Researcher: What surface does this antibody Fv cover on its target, the PpiC domain of the chaperone SurA from Colwellia psychrerythraea?

The target sequence is: VEEVKASHILIKPSIILSDEKAKSLLQGFLNQIDAGEATFEELAKEHSEGPTSVRGGDLGWADPKNYDPAFTEALATMKKGGYHKPFRSSFGWHIIKLED

The starting Fv is: VH: QVQLVQSGAEVKKPGASVKVSCKAFGYDFTYYTIHWVRQAPGQGLEWVGWIDPYSGKTNYAQKFQGRVTMTRDTSISTAYMELSRLRSDDTAVYYCARNAPIDYTPGIWGQGTMVTVSS VL: DIQMTQSPSSVSASVGDRVTIACRASESINSDLNWYQQRPGKAPQLLIYAASTLQSGVPSRFSGSGSGTDFTLTINSLQPEDFATYYCQQSKRLPMTFGGGTKLEIK

Predicted complex (target, then binder):
């Protein structure tokens, strides 16, 4: 079993936040990161609705098979040091940073 | 393997306090929230609260606010729940549970600790 | 607090039967609903999260559906090990709350 070290930001759609807007928000975060206007960790602490928010989105080292299937699939497409575009899991919308 | 092991059964008198422990194995203790859930004999499940072991921050159901304290000791990967001013309707099995990797859903549960409050 | 109402409170069924358990939330919880199985004397075990996603290792005869306020757990082709109590639980809003449970007994 090969573990990965990843971080993520989760945005949950709701009555007041559509899937489309959640996806757009996450793409905006990636744009800010690319422009050097914010860090992934800052945006996770401020915006992520998952339990990793307090740690800047840090999931630590884990076997990718332990995640929700869509999350596992997303990780499988990534290269070390990269970011994943917004994608939907059963929990909501995510972006991922793959560190190792 | 991932496992939560709780302290043994307790018998207490009304007015006393109880402290239940929950020791984590097989994962990085600080990376997952610990929930506490109780079940009175023959009844359903009731959420008591949670603690984030990384920050130590807690959230308690309003019903328990003022009587429950959740703490942890990261050096021994152990969470604690202390319930004070016990009364007979606090008699229950108390479970700890760890959340899923990317959501707060309680996923892995301890074996439970029976707390009996009787005169 | 969000109240979770399960029905029926108990059901008697035979091996091979199809069983459906209902869970209703007092307000919309979107898809933030989980299902647990609890065998006598044991801790609950997560079966389904996010209304319809099976937990790893859970047999495919279990399925969940619904969103908003009305949810169902379905067990197709009931097996002897499925006789247990089933709880729904919402994770949309704190405090997390559980349904009253449905006891599934062998006929």
């Amino acid at each position: 079993v090969e573990e990965v070290k990843a971080s993520h930001i989760l945005i949950k759609p709701s009555i007041i936040l559509s899937d489309e807007k959640a996806k757009s928000l996450l793409q905006g975060f990636l744009n800010q990161i690319d422009a050097g206007e914010a860090t992934f960790e800052e945006l996770a602490k401020e915006h992520s609705e998952g339990p990793t928010s307090v740690r800047g989105g840090d999931l630590g080292w884990a076997d990718p098979k332990n995640y929700d299937p869509a999350f596992t699939e997303a990780l499988a497409t990534m290269k070390k040091g990269g970011y994943h575009k917004p994608f939907r899991s059963s929990f909501g919308w995510h972006i991922i940073k793959l560190e190792d | 393997q991932v496992q939560l092991v709780q302290s043994g059964a307790e018998v207490k008198k009304p007015g006393a306090s109880v402290k239940v422990s929950c020791k984590a194995f097989g994962y990085d203790f600080t990376y997952y929230t610990i929930h506490w859930v109780r079940q009175a004999p023959g009844q359903g499940l009731e959420w008591v609260g949670w603690i984030d072991p990384y920050s130590g921050k807690t959230n308690y159901a309003q019903k328990f606010q003022g009587r429950v304290t959740m703490t942890r000791d990261t050096s021994i990967s152990t969470a604690y729940m202390e319930l004070s001013r016990l009364r007979s309707d606090d008699t229950a099995v108390y479970y700890c549970a760890r959340n899923a990797p990317i959501d707060y859903t309680p996923g892995i549960w301890g074996q439970g600790t029976m707390v009996t409050v009787s005169s | 607090d969000i109240q979770m109402t399960q029905s029926p409170s108990s059901v008697s069924a035979s091996v091979g039967d199809r069983v459906t358990i209902a869970c209703r939330a007092s307000e919309s919880i979107n898809s933030d609903l989980n299902w647990y199985q609890q065998r006598p004397g044991k801790a609950p075990q997560l079966l389904i999260y996010a209304a319809s996603t099976l937990q790893s290792g859970v047999p495919s005869r279990f399925s969940g559906s619904g969103s908003g306020t009305d949810f169902t757990l379905t067990i197709n082709s009931l097996q002897p090990e499925d006789f247990a109590t089933y709880y729904c639980q919402q994770s949309k809003r704190l405090p997390m709350t559980f349904g009253g449970g449905t006891k599934l007994e062998i006929k």

Modeller: It covers a patch of strands and the loops around them. With each chain numbered sequentially rather than by an antibody scheme, target His8, Leu59, Tyr67, Phe71 and Phe91 form a largely hydrophobic pocket around heavy Ile102 of CDR-H3. Beside it, heavy Asp103 makes a salt bridge with target Lys12, and heavy Tyr104 lies against target Gly50 and Pro51. Heavy Tyr31 and Tyr54 cover the stretch around target Arg55, while light Tyr49 reaches target Asp68 and Phe91. All structures here, and every gain, loss or tie, are computed rather than measured.

Researcher: Call the best design at each point the parent. How does heavy I102L affect binding relative to the start?

Modeller: Favourably: predicted binding improves, and this variant becomes the parent. Leucine touches the same five pocket residues as isoleucine, so the contacts alone don't explain the gain. Moving the side chain's branch one carbon further from the backbone may give a better fit.

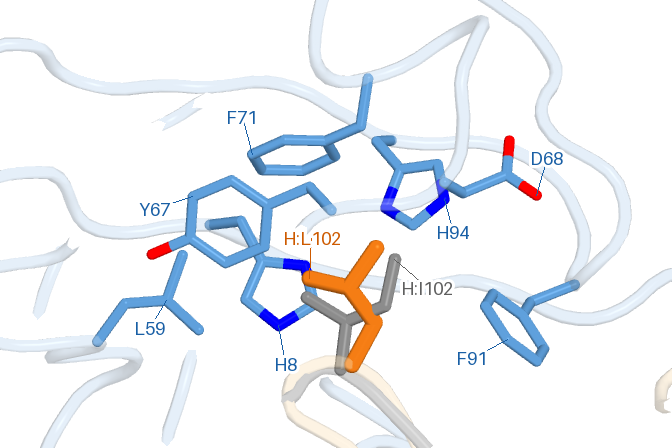
Heavy I102L, with the old side chain gray, the new one orange, and target His8, Leu59, Tyr67, Phe71 and Phe91 among the residues in blue. Each close-up shows one of several predicted models, with close polar atoms joined by dashes; the description keeps to bonds found in a majority of the models.

Researcher: Does heavy N99L make the binder stick better?

Modeller: No, it makes predicted binding far worse. Heavy Asn99 in CDR-H3 only grazes target Pro51, yet with leucine the complex cannot be placed reliably. So slight a contact doesn't account for that; perhaps the polar side chain helps shape the loop.

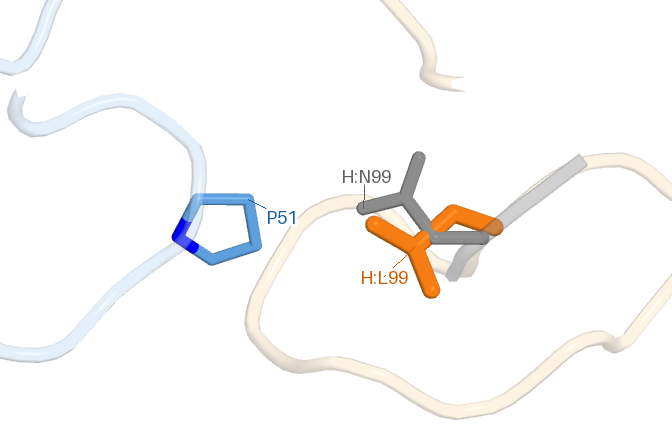
Heavy N99L beside target Pro51.

Researcher: Does heavy D52V weaken binding?

Modeller: Yes, the predicted loss is large. Heavy Asp52 in CDR-H2 just brushes target Val54, and the valine variant has no dependable binding pose. The aspartate may support its own loop in a way a branched, nonpolar residue cannot, though the contacts don't show this.

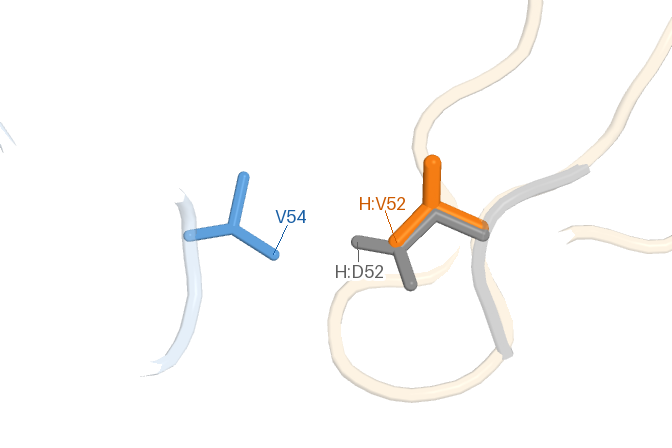
Heavy D52V, laid onto the parent's pose, near target Val54.

Researcher: Is binding enhanced by heavy T30S?

Modeller: No, it is predicted to be essentially unaltered, so threonine stays. Either residue at this CDR-H1 position makes only glancing contact with target Arg55, which suggests that threonine's extra methyl group contributes little.

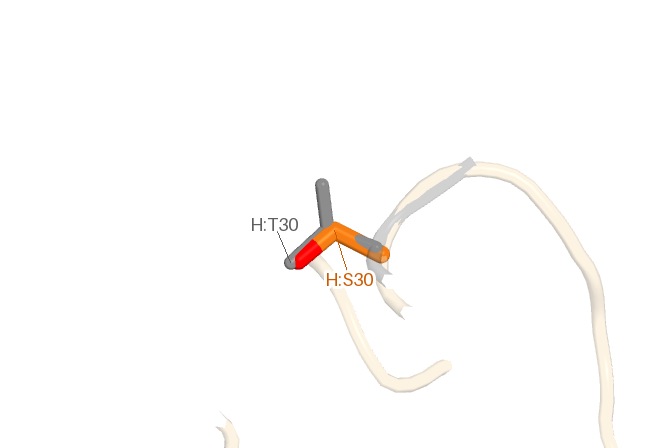
Heavy T30S, with no target residue close enough to be drawn.

Researcher: Would swapping the parent for the heavy T33L variant improve our design?

Modeller: Yes, it is a predicted improvement, and the edit joins heavy I102L in the parent. Heavy Thr33 in CDR-H1 scarcely reaches target Pro51, whereas leucine rests against it. The longer, nonpolar side chain probably fills space beside the proline ring, whose carbon surface suits hydrophobic packing.

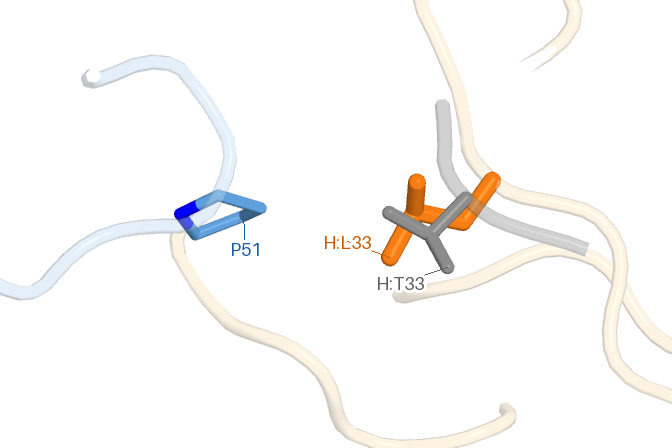
Heavy T33L beside target Pro51.

Researcher: Suppose I claim that heavy Y104G binds better than the parent. Do you agree?

Modeller: I disagree; it is predicted to bind far worse. In the parent, heavy Tyr104 covers target Gly50 and Pro51 and hydrogen-bonds to the Gly50 backbone. With glycine, no trustworthy pose emerges. Removing the side chain takes away that packing surface and may also loosen CDR-H3.

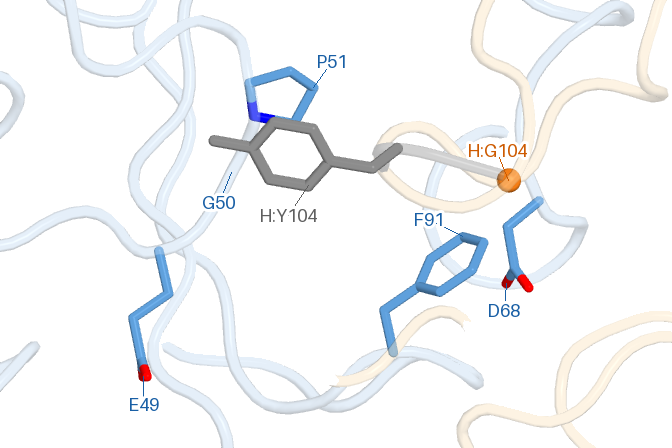
Heavy Y104G, laid onto the parent's pose, with target Glu49, Gly50, Pro51, Asp68 and Phe91.

Researcher: Characterise the effect of heavy Y54K.

Modeller: Unfavourable: modelled binding suffers. Heavy Tyr54 in CDR-H2 lies against target Arg55, while lysine finds no lasting contact with the target. An aromatic ring is a good partner for arginine, and a second positive charge is probably repelled.

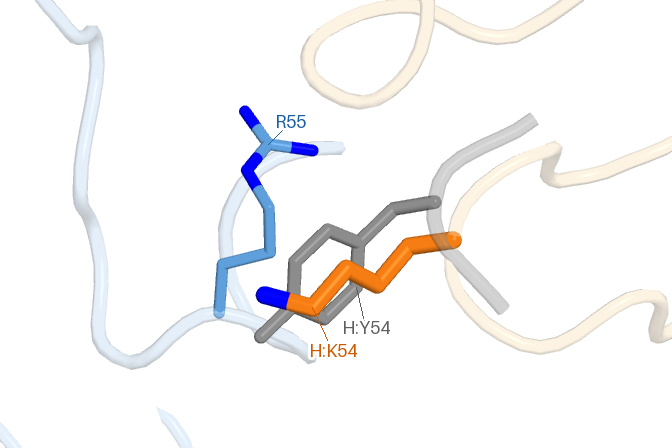
Heavy Y54K beside target Arg55.

Researcher: Does heavy L102I give a tighter hold on the target?

Modeller: No, predicted binding is much worse, so leucine stays. This restores the starting residue, now alongside heavy Leu33, and again the same pocket residues are touched. Both comparisons favor leucine, which suggests that shape matters here as well as hydrophobicity. The contacts don't explain why this loss is larger than the earlier gain.

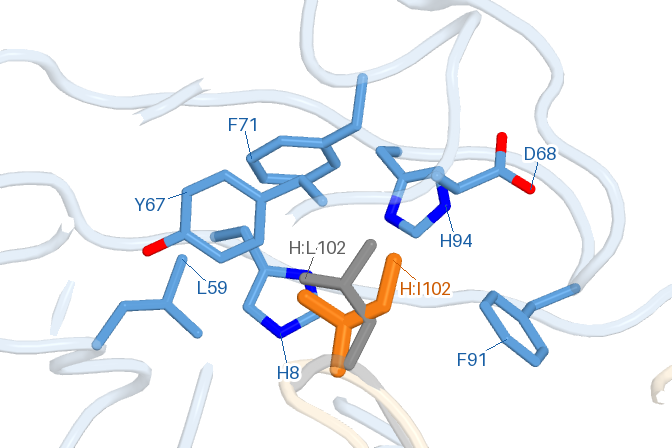
Heavy L102I among target His8, Leu59, Tyr67, Phe71 and Phe91.

Researcher: Does heavy A100L weaken binding?

Modeller: No, it is predicted to strengthen it, and the edit is carried into the parent. Heavy Ala100 in CDR-H3 has no consistent target contact, whereas leucine just reaches target Phe91. That may extend the hydrophobic cover over the ring, but the touch is so faint that an effect on loop shape is also plausible.

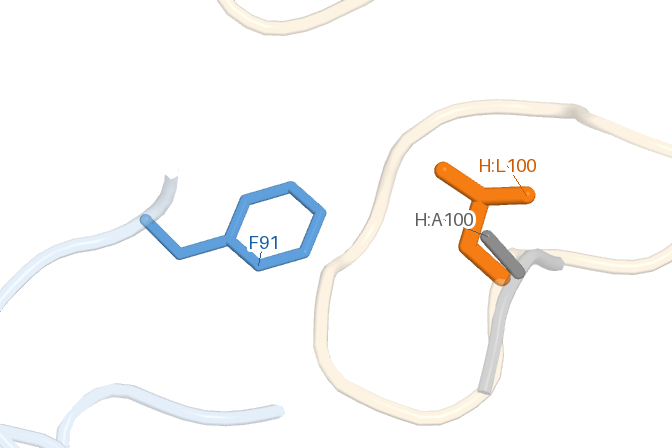
Heavy A100L near target Phe91.

Researcher: Is binding enhanced in the heavy Y104F variant?

Modeller: No, computed binding is about the same, and the parent keeps tyrosine. Phenylalanine gives up the hydrogen bond to the backbone of target Gly50 but still lies against Gly50 and Pro51. Since only the hydroxyl is removed, the ring appears to do most of the work.

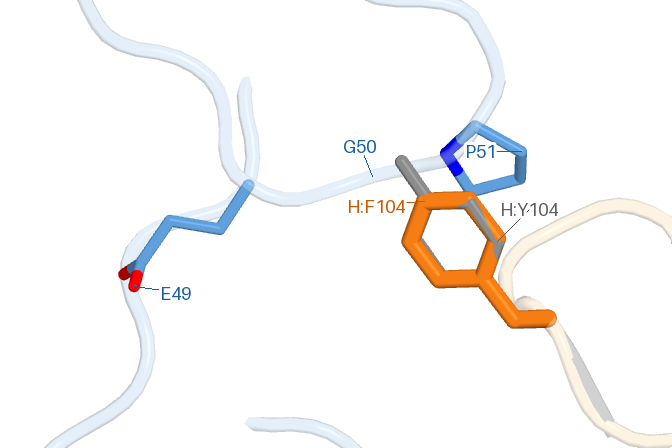
Heavy Y104F with target Glu49, Gly50 and Pro51.

Researcher: Would moving to heavy T30Y be an improvement?

Modeller: No, the prediction is a lateral change, and the parent stands. Despite its size, tyrosine only skims target Arg55, as threonine does. Together with the serine variant, this suggests a tolerant position at the rim of the interface.

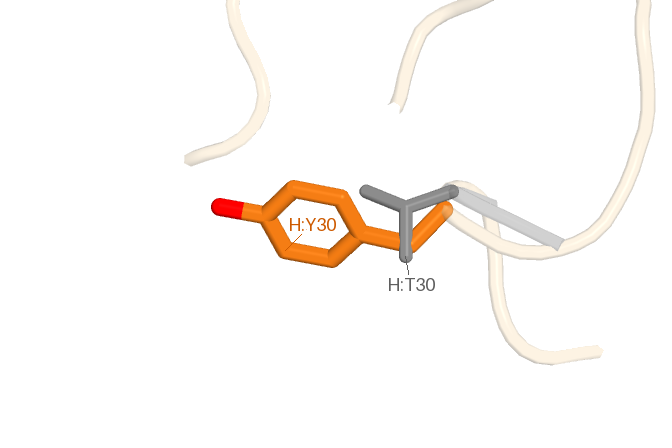
Heavy T30Y, with no target residue near enough to appear.

Researcher: Claim: light Y49I is a better binder than the parent. Agree or disagree?

Modeller: Disagree; its predicted binding is far worse. Light Tyr49 is a framework residue, yet it hydrogen-bonds to target Asp68 and leans on target Phe91. Isoleucine keeps contact with that phenylalanine but loses the hydrogen bond, and a new contact between light Thr53 and target Ser90 does not compensate. The hydroxyl, the ring or both may matter, since this edit removes them together.

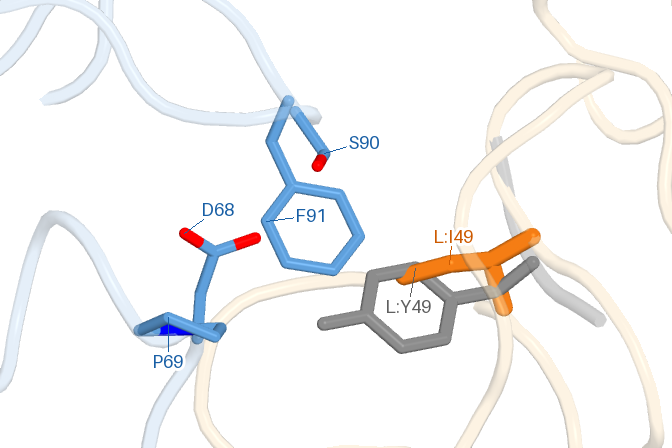
Light Y49I with target Asp68, Pro69, Ser90 and Phe91.

Researcher: How would you characterise heavy Y104N?

Modeller: Strongly unfavourable for predicted binding. Tyrosine's packing and hydrogen bond give way to a faint touch on target Pro51. Elsewhere, heavy Tyr31 trades its backbone hydrogen bond with target Arg55 for a different hydrogen bond to that residue. A small polar amide seems a poor substitute for a broad ring.

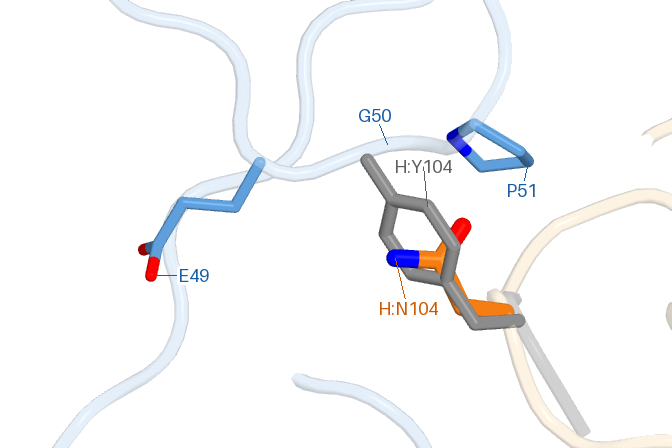
Heavy Y104N with target Glu49, Gly50 and Pro51.

Researcher: Does heavy D103Y help the binder stick?

Modeller: No, it makes modelled binding far worse. Heavy Asp103 pairs with target Lys12 and sits against target Phe91. Tyrosine reaches further, meeting target Leu10, Asp68, Phe91 and His94 and hydrogen-bonding to target Asp68 and Ser89. However, the salt bridge goes, and light Tyr49 loses its own hydrogen bond to target Asp68. The new contacts apparently cannot repay the ones they displace.

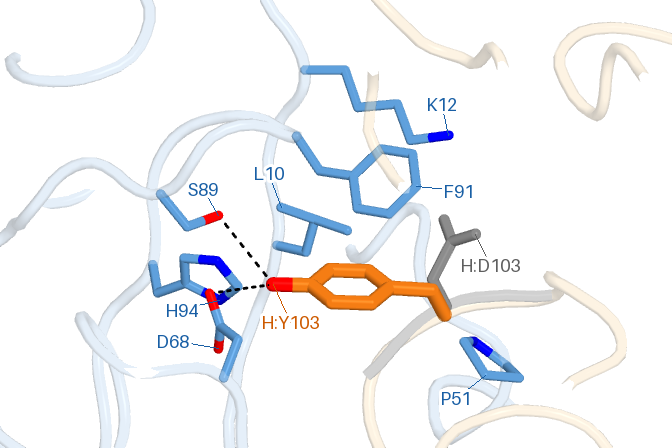
Heavy D103Y among target Leu10, Lys12, Asp68, Ser89, Phe91 and His94.

Researcher: Is binding weakened by heavy L102K?

Modeller: Yes, severely, according to the prediction. Heavy Leu102 occupies the hydrophobic pocket, and with lysine there is no reliable placement of the binder. The likely cause is the cost of burying a charge among mostly nonpolar and aromatic side chains.

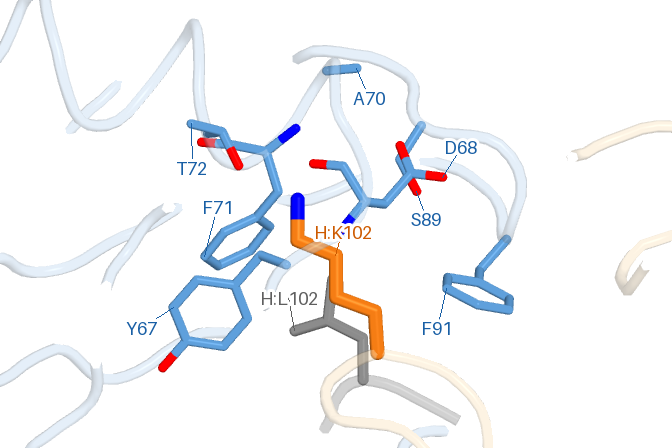
Heavy L102K, laid onto the parent's pose, with target residues including Tyr67, Asp68, Phe71 and Phe91.

Researcher: Does heavy Y104S enhance binding?

Modeller: No, predicted binding is greatly diminished. Serine hardly reaches target Pro51 and loses tyrosine's contacts with target Gly50. A salt bridge that the parent makes between light Asp32 and target Lys12 also disappears. As with glycine and asparagine, the missing ring is the simplest explanation, and a hydroxyl on a short side chain does not stand in for it.

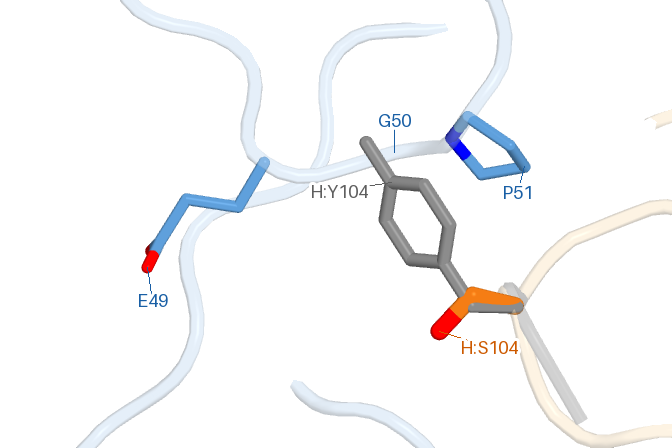
Heavy Y104S with target Glu49, Gly50 and Pro51.

Researcher: Which design comes out best overall?

Modeller: The one carrying heavy T33L+A100L+I102L. It is predicted to bind far better than the start, and its interface is modelled with confidence.

Its sequence is: VH: QVQLVQSGAEVKKPGASVKVSCKAFGYDFTYYLIHWVRQAPGQGLEWVGWIDPYSGKTNYAQKFQGRVTMTRDTSISTAYMELSRLRSDDTAVYYCARNLPLDYTPGIWGQGTMVTVSS VL: DIQMTQSPSSVSASVGDRVTIACRASESINSDLNWYQQRPGKAPQLLIYAASTLQSGVPSRFSGSGSGTDFTLTINSLQPEDFATYYCQQSKRLPMTFGGGTKLEIK

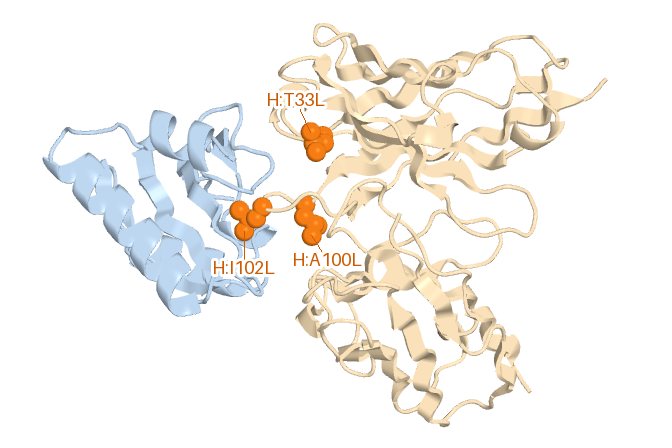
The whole final complex, with the target pale blue, the binder pale orange and the side chains of heavy T33L+A100L+I102L as orange spheres.

Researcher: So what does this target want from a binder?

Modeller: The predictions favor an interface centred on three adjacent CDR-H3 residues. Heavy position 102 wants a hydrophobic side chain shaped for the pocket, with leucine ahead of isoleucine. Heavy 103 favors aspartate opposite target Lys12. Heavy 104 wants an aromatic ring over target Gly50 and Pro51, and tyrosine or phenylalanine serves about equally.

Around that core, they favor leucine at heavy 33 against target Pro51 and at heavy 100 near target Phe91, along with tyrosine at heavy 54 against target Arg55 and at light 49 beside target Asp68 and Phe91. Heavy Tyr31 contacts target Arg55, Asp58, Leu59 and Gly60, though no variant tests its importance. Heavy 30 accepts serine or tyrosine without benefit.

The predictions argue against lysine in the pocket or facing target Arg55, against small residues at heavy 104, and against trading the salt bridge at heavy 103 for bulk. They also favor keeping heavy Asn99 and Asp52, where the nonpolar replacements are very costly even though the original residues hardly meet the target.